# Variants of a minibinder against a carrier domain-containing protein

The target is a carrier domain-containing protein from Actinomycetes.

Target sequence: MTTIDTDEIQARVTSFIVDHLLGSESAGELDADSPLLEWGVLNSMNTARLLTFIREELHVSVPPTAITGRHFRSINTITSLVRSLLPTEVASA

Starting binder sequence: SNMTPEEIAAEIAAIEAIIAREAAKMQRVLDRGYAVEKPVESIGIGNLSPEEYQRDSNRIDRYFFRIFKKNARDEPLFDRLEELRALQ

Co-folded model of the target and the binder:
Amino acid sequence: MTTIDTDEIQARVTSFIVDHLLGSESAGELDADSPLLEWGVLNSMNTARLLTFIREELHVSVPPTAITGRHFRSINTITSLVRSLLPTEVASA
Amino acid sequence: SNMTPEEIAAEIAAIEAIIAREAAKMQRVLDRGYAVEKPVESIGIGNLSPEEYQRDSNRIDRYFFRIFKKNARDEPLFDRLEELRALQ
């Protein structure tokens, strides 16, 4: 639970968005900085679905006060939010 | 600002109470939305009729948009909280 890293979070969030929120045609245009809210990919229902995924599969409960355009703009910002809500492992650098 | 430690703690507590109260209201709406949705592998229509599903989706859409707007309006309050915590 505390061992999932940022790359794994990003991969799982990306796969969920591609597999459950987008059609296959739109997946070819998606990158980690794509502005999901501006594209309409994250409407209220799809955001609720994403939050359910994060809660059930990544074991992170996003507090309502973190549900902001800043945090949910793109895959990168969603990944950073989820990472920030997990315990941080000690870096060896 | 030359606030005393007691003044800093009091303002933090006041801001945290406001945030917690509003977050609890918003959490109840999100929990209702979760209860309508199936587990991840069942993404789509829940156990509701199509009309009930659409009605619930419309309510969640309106409230979720309001959550974004409220959090955007409250951003200075969150910024103030971060500022105060840095002074401790």

Every structure and every effect on binding described here is a computational prediction, not a measurement.

1. Changing the binder's aspartate 61 to tyrosine and glutamate 75 to tryptophan, both in helix 2, weakens the modelled interaction relative to the starting design. Asp61 hydrogen-bonds to target Ser44, and Glu75 forms a salt bridge with target Arg70. Bulky aromatics plausibly disrupt these polar pairings, but the mutant cannot be placed reliably, and neither edit can be blamed alone.

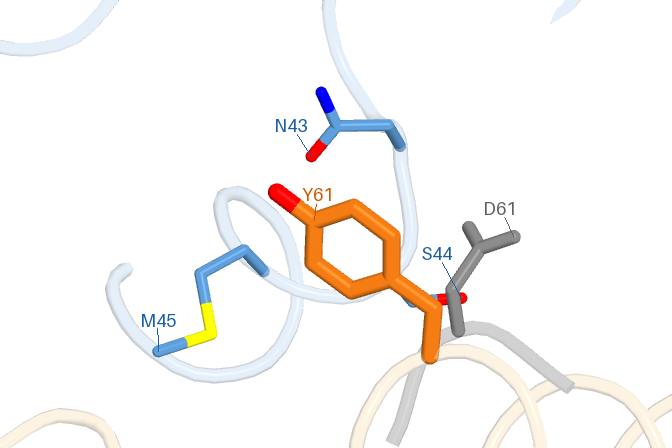
Aspartate 61 to tyrosine, overlaid on the earlier pose near target Asn43, Ser44 and Met45, with the old side chain gray, the new one orange and target residues blue. Dashes in these pictures mark polar contacts in a single prediction; the description keeps to bonds found in a majority of the models.

2. Tyrosine 34 to glutamate, in helix 1, underperforms the starting design in silico. The ring lies against target Leu51 and Arg55, while the mutant has no dependable placement. Glutamate could complement the arginine's charge, but is probably a poor cover for the leucine.

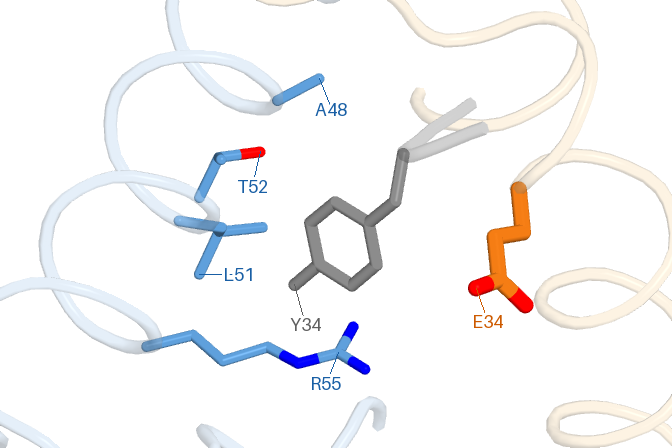
Tyrosine 34 to glutamate, overlaid on the earlier pose near target Leu51 and Arg55.

3. With aspartate 31 to lysine, in helix 1, the modelled interface deteriorates. Asp31 has no consistent partner on the target and the mutant's position is uncertain, so contacts do not explain the loss.

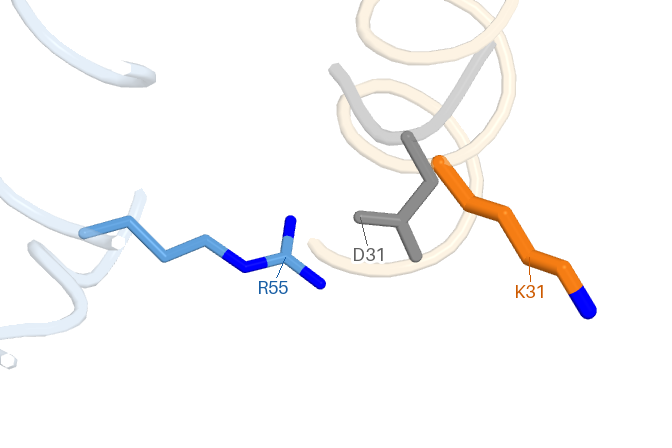
Aspartate 31 to lysine, overlaid on the earlier pose near target Arg55.

4. Glutamate 37 to asparagine, in helix 1, comes out ahead in the prediction and becomes the running best. Glutamate only grazes target Arg49, despite their opposite charges. Asparagine rests against target Ala48, and binder Ile45 now meets Arg49. The shorter, neutral side chain may fit more easily against this target helix.

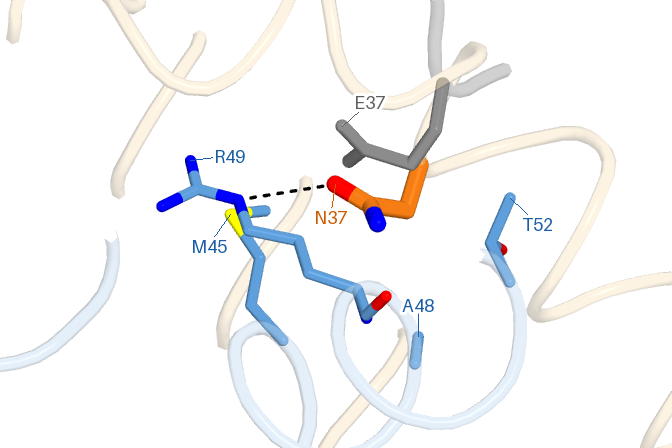
Glutamate 37 to asparagine, with target Ala48, Arg49 and Thr52.

5. Glycine 33 to tyrosine, in helix 1, leaves the modelled interface about level with the running best and is not kept. Where glycine has no lasting contact, tyrosine lies on target Ala48 and hydrogen-bonds to its backbone. Shifts elsewhere may cancel that gain: binder Tyr34 leaves target Leu51, and binder Ile45 trades target Arg49 for His20.

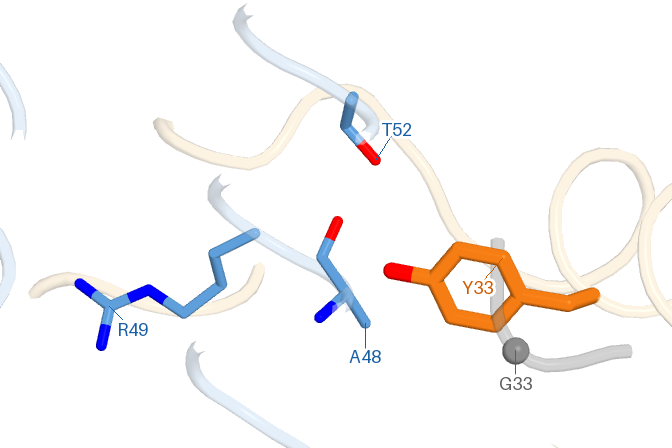
Glycine 33 to tyrosine, with target Ala48, Arg49 and Thr52.

6. Tyrosine 34 to arginine and valine 40 to arginine, both in helix 1, make the modelled interaction weaker. Val40 has no regular contact in the running best, whereas Tyr34 supplies an interface ring. Adding positive charge near target Arg49 and Arg55 may also be unfavorable, though no trustworthy pose is available to check.

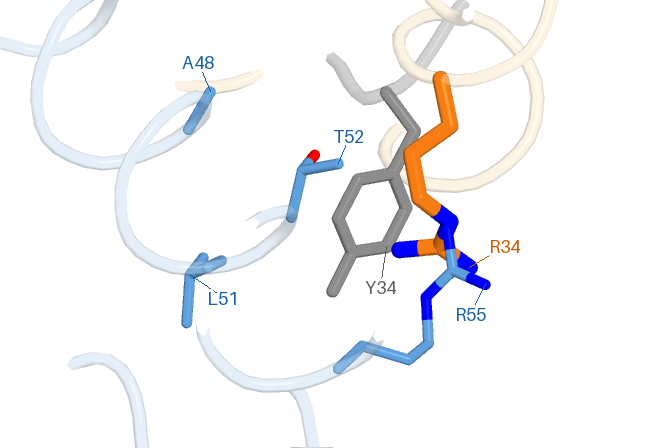
Tyrosine 34 to arginine, with target Leu51, Thr52 and Arg55.

7. The helix 1 pair of alanine 23 to leucine and asparagine 37 to glutamate comes out behind in the prediction. Ala23 only skims target Pro64 and Thr65, and Asn37 sits on target Ala48; their replacements cannot be placed with confidence. Undoing the edit of mutant 4 probably contributes, while the leucine's effect is unknown.

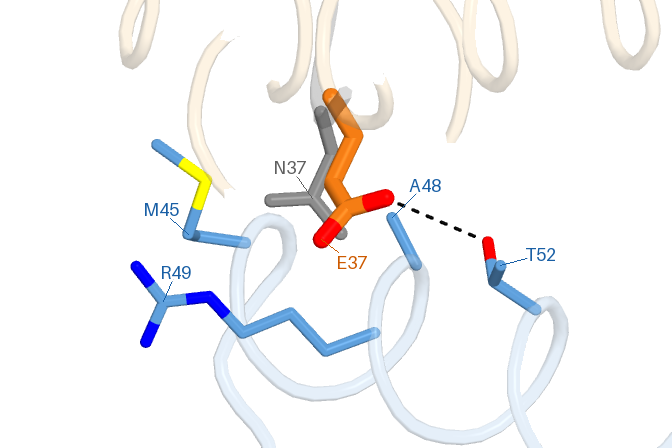
Asparagine 37 to glutamate, with target Ala48, Arg49 and Thr52.

8. With glycine 33 to isoleucine in helix 1 and aspartate 74 to leucine in helix 2, the modelled interface improves greatly, and both edits join Asn37 in the running best. Neither old residue has a steady partner. Ile33 now covers target Ala48, while Leu74 just brushes target Thr65. Binder Ser57, Ile60 and Phe64 gain packing against target Met45, Ala48 and Thr47 respectively, although binder Asp61 and Phe68 lose some. Closer nonpolar packing around Ala48 is a reasonable explanation, but tyrosine 33 reaches that residue without benefit, and neither edit is tested alone.

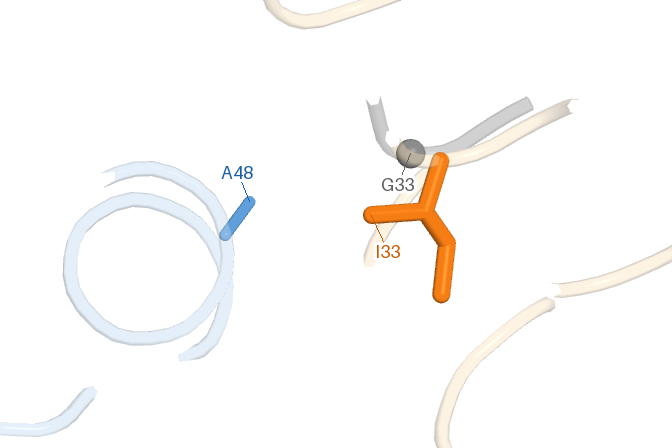
Glycine 33 to isoleucine, with target Ala48.

9. Tyrosine 34 to glutamate with asparagine 37 to tryptophan underperforms the running best in silico. Glu34 exchanges packing against target Leu51, Thr52 and Arg55 for a salt bridge to Arg55, and sits near the like charge of target Glu56. Trp37 spreads onto target Met45 but lacks the hydrogen bond that Asn37 now makes to Thr52, and binder Ile33 comes off target Ala48. Either edit could be costly.

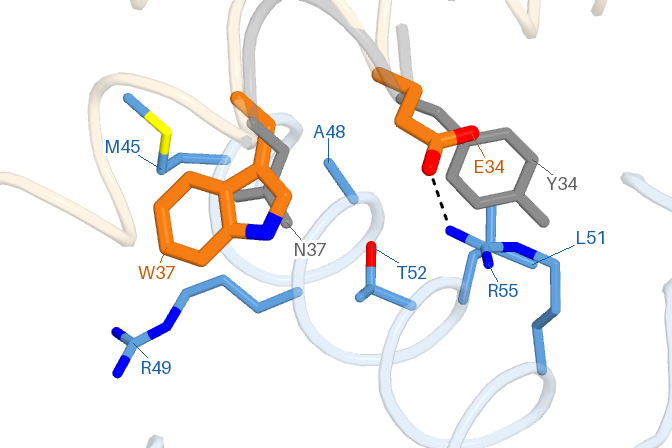
Tyrosine 34 to glutamate and asparagine 37 to tryptophan, with target Met45, Ala48, Thr52 and Arg55.

10. Methionine 26 to leucine, in helix 1, makes little difference in the prediction and is not carried forward. Methionine touches target Pro64 and Thr65; leucine keeps only the proline. Covering that ring with a hydrophobic side chain may be enough here.

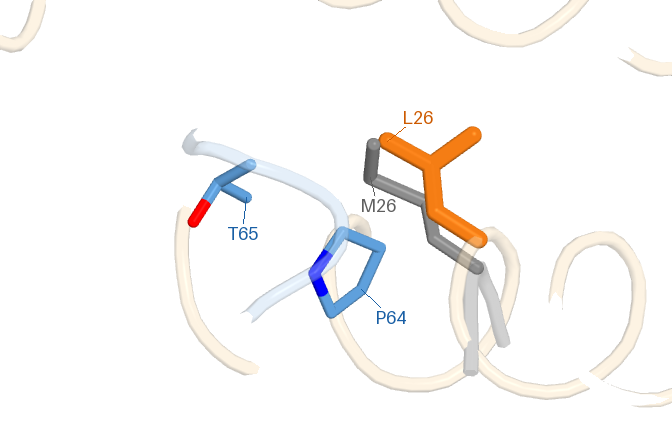
Methionine 26 to leucine, with target Pro64 and Thr65.

11. After tyrosine 34 to glutamine and, in the binder's loop, isoleucine 45 to leucine, the modelled interaction gets weaker. Gln34 hydrogen-bonds to target Arg55 but does not reproduce the ring's packing. Leu45 loses isoleucine's hold on target Met45 and Arg49. Both sites give up packing, so both may contribute.

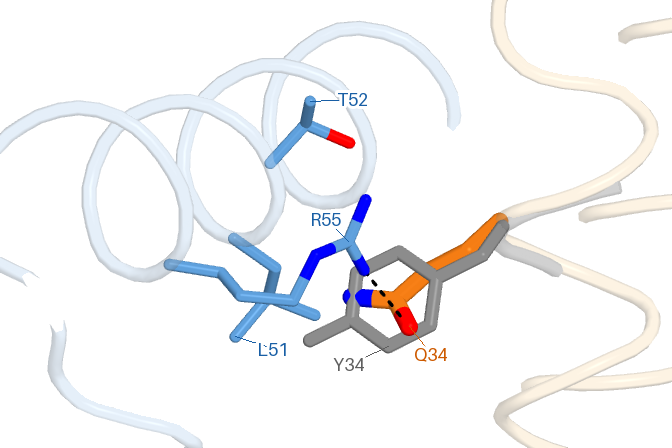
Tyrosine 34 to glutamine, with target Leu51, Thr52 and Arg55.

12. Isoleucine 60 to leucine with aspartate 61 to asparagine, in helix 2, roughly matches the running best in silico and does not replace it. Leu60 keeps isoleucine's contacts with target Ser44 and Ala48 and adds Met45. Asn61 preserves the hydrogen bond to Ser44, which suggests that this pairing needs no charge.

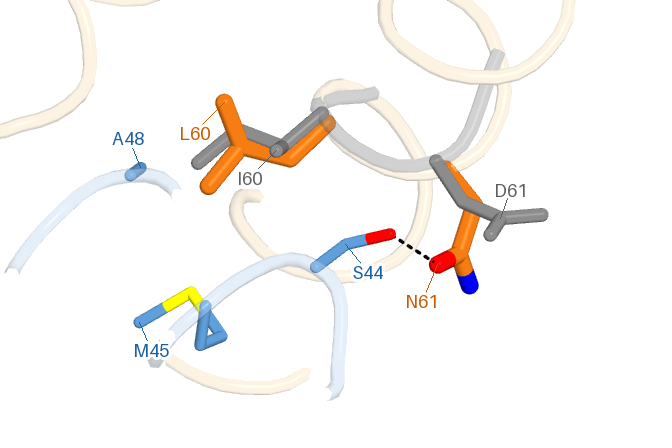
Isoleucine 60 to leucine and aspartate 61 to asparagine, with target Ser44, Met45 and Ala48.

13. Tyrosine 34 to asparagine comes out behind in the prediction. The ring spans target Leu51, Thr52 and Arg55, whereas the short amide scarcely reaches Thr52 and Arg55. Binder Asn37 and Ile45 also slip off target Arg49, so the ring may help seat the neighboring interface.

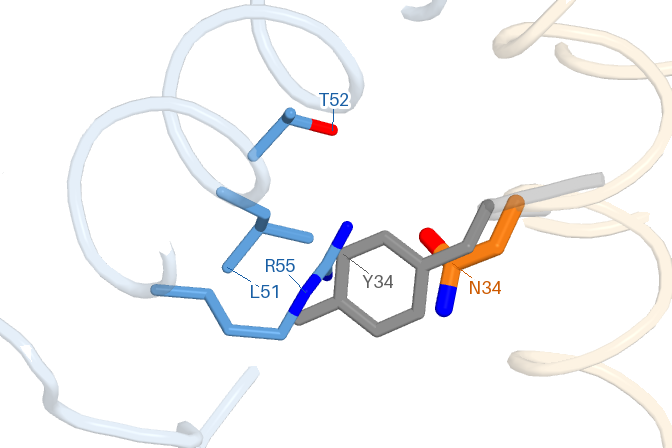
Tyrosine 34 to asparagine, with target Leu51, Thr52 and Arg55.

14. When tyrosine 34 to glutamate is combined with tyrosine 53 to isoleucine in helix 2, the modelled interface deteriorates. Glu34 again swaps packing for a salt bridge to target Arg55, which now has the like charge of binder Lys38 nearby. Ile53 loses the tyrosine's contact with target Met45. Since Glu34 alone is unfavorable in mutant 2, the cost of Ile53 remains unclear.

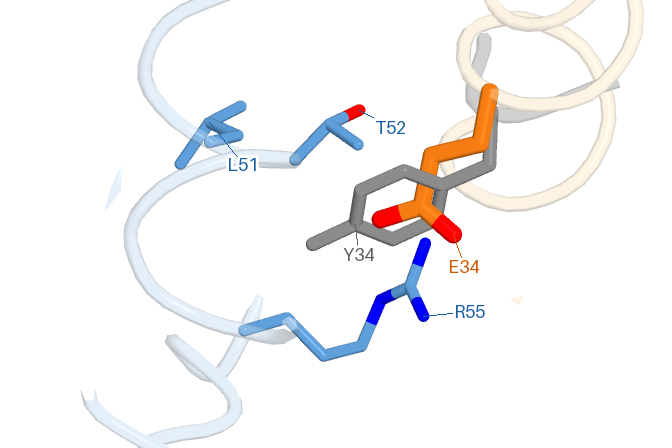
Tyrosine 34 to glutamate, with target Leu51, Thr52 and Arg55.

15. Glutamate 41 to tryptophan, in helix 1, leaves the modelled interaction essentially unchanged and is not kept. Glutamate hardly meets target Thr52, while the indole lies across target Phe16, Thr52, Phe53, Glu56 and Glu57. Binder Ser57 parts from target Met45, but the contacts do not clearly explain why so much new packing brings no gain.

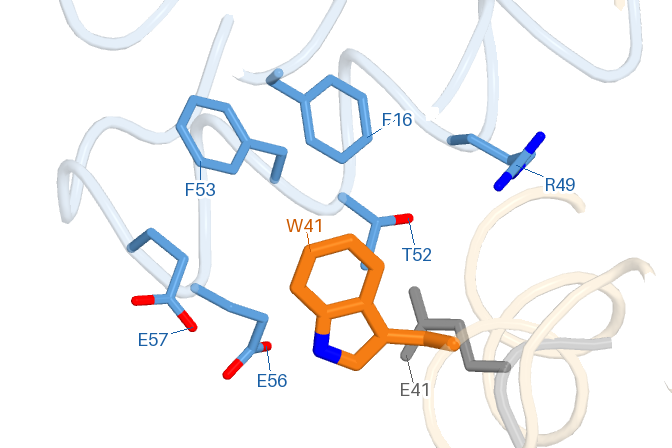
Glutamate 41 to tryptophan, with target Phe16, Thr52, Phe53, Glu56 and Glu57.

16. Methionine 26 to leucine with tyrosine 34 to phenylalanine comes out about even in the prediction, so the running best stands. Leu26 again keeps target Pro64 and drops Thr65. Phe34 retains the packing against target Leu51, Thr52 and Arg55. Taken with the polar and charged replacements, this implies that the ring matters and its hydroxyl is dispensable.

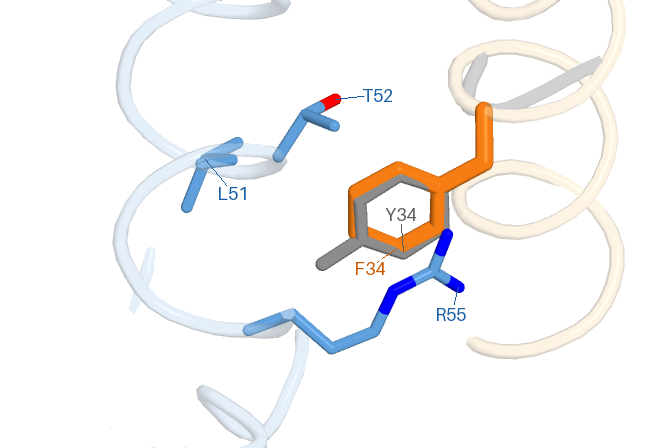
Tyrosine 34 to phenylalanine, with target Leu51, Thr52 and Arg55.

17. Aspartate 56 to glycine with isoleucine 60 to leucine, in helix 2, outperforms the running best in silico, and both edits are kept. Gly56 largely gives up the aspartate's contact with target Met45. Leu60 reaches that methionine while keeping target Ser44 and Ala48, and binder Val40 moves onto it as binder Ser57 leaves. Met45 thus trades polar neighbors for hydrophobic ones, which should suit it. Leu60 brings no gain alongside Asn61 in mutant 12, so the benefit may depend on Gly56 or on the combination.

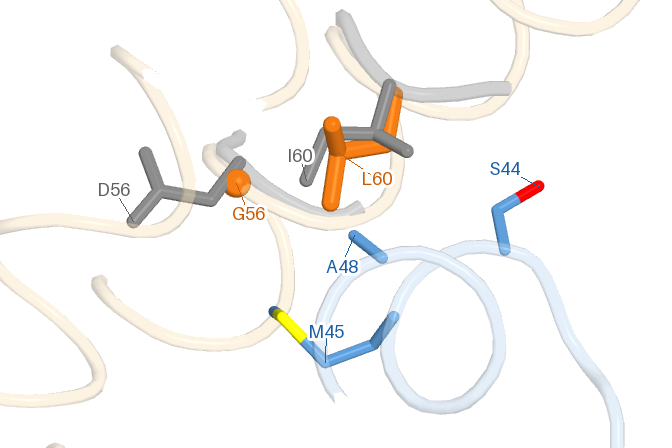
Aspartate 56 to glycine and isoleucine 60 to leucine, with target Ser44, Met45 and Ala48.

Mutant 17 is the best design overall, far ahead of the start in the prediction and with a confidently modelled interface. It differs from the start by Ile33, Asn37, Gly56, Leu60 and Leu74.

Final binder sequence: SNMTPEEIAAEIAAIEAIIAREAAKMQRVLDRIYAVNKPVESIGIGNLSPEEYQRGSNRLDRYFFRIFKKNARLEPLFDRLEELRALQ

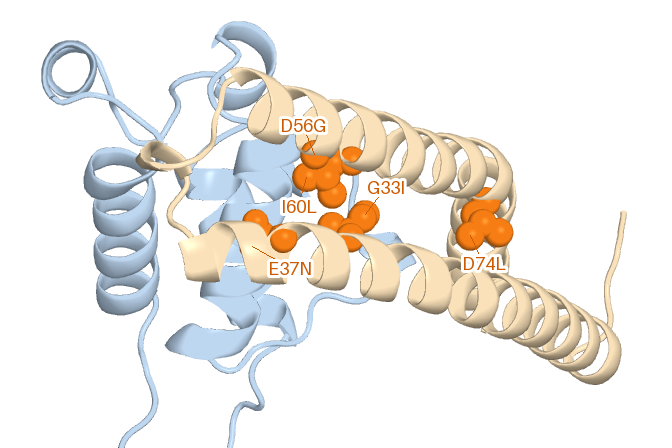
The final complex, with the target pale blue, the binder pale orange and side chains that differ from the start as orange spheres.

For this target, the predictions favor mostly nonpolar cover along its helix from Ser44 to Arg55. An aromatic ring at binder position 34, against target Leu51, Thr52 and Arg55, is the clearest preference. Binder Ile33, Leu60 and Phe64 surround target Ala48, while binder Val40, Ile45, Tyr53 and Leu60 enclose target Met45. Short polar side chains supply hydrogen bonds: asparagine at 37 to target Thr52, and aspartate or asparagine at 61 to target Ser44.

The target's stretch from Pro64 to Thr68 is covered by methionine or leucine at binder position 26, along with Gln27, Leu30, Ile67, Phe68 and Phe78. Binder Asn71 hydrogen-bonds to the backbone there, and binder Glu75 pairs with target Arg70, though most of these positions are never varied.

The predictions argue against polar or charged residues at 34, even those that pair with target Arg55, and against glutamate at 37, lysine at 31, and bulky aromatics at 61 and 75 together. Extra contact alone, as with Tyr33 or Trp41, offers no predicted advantage.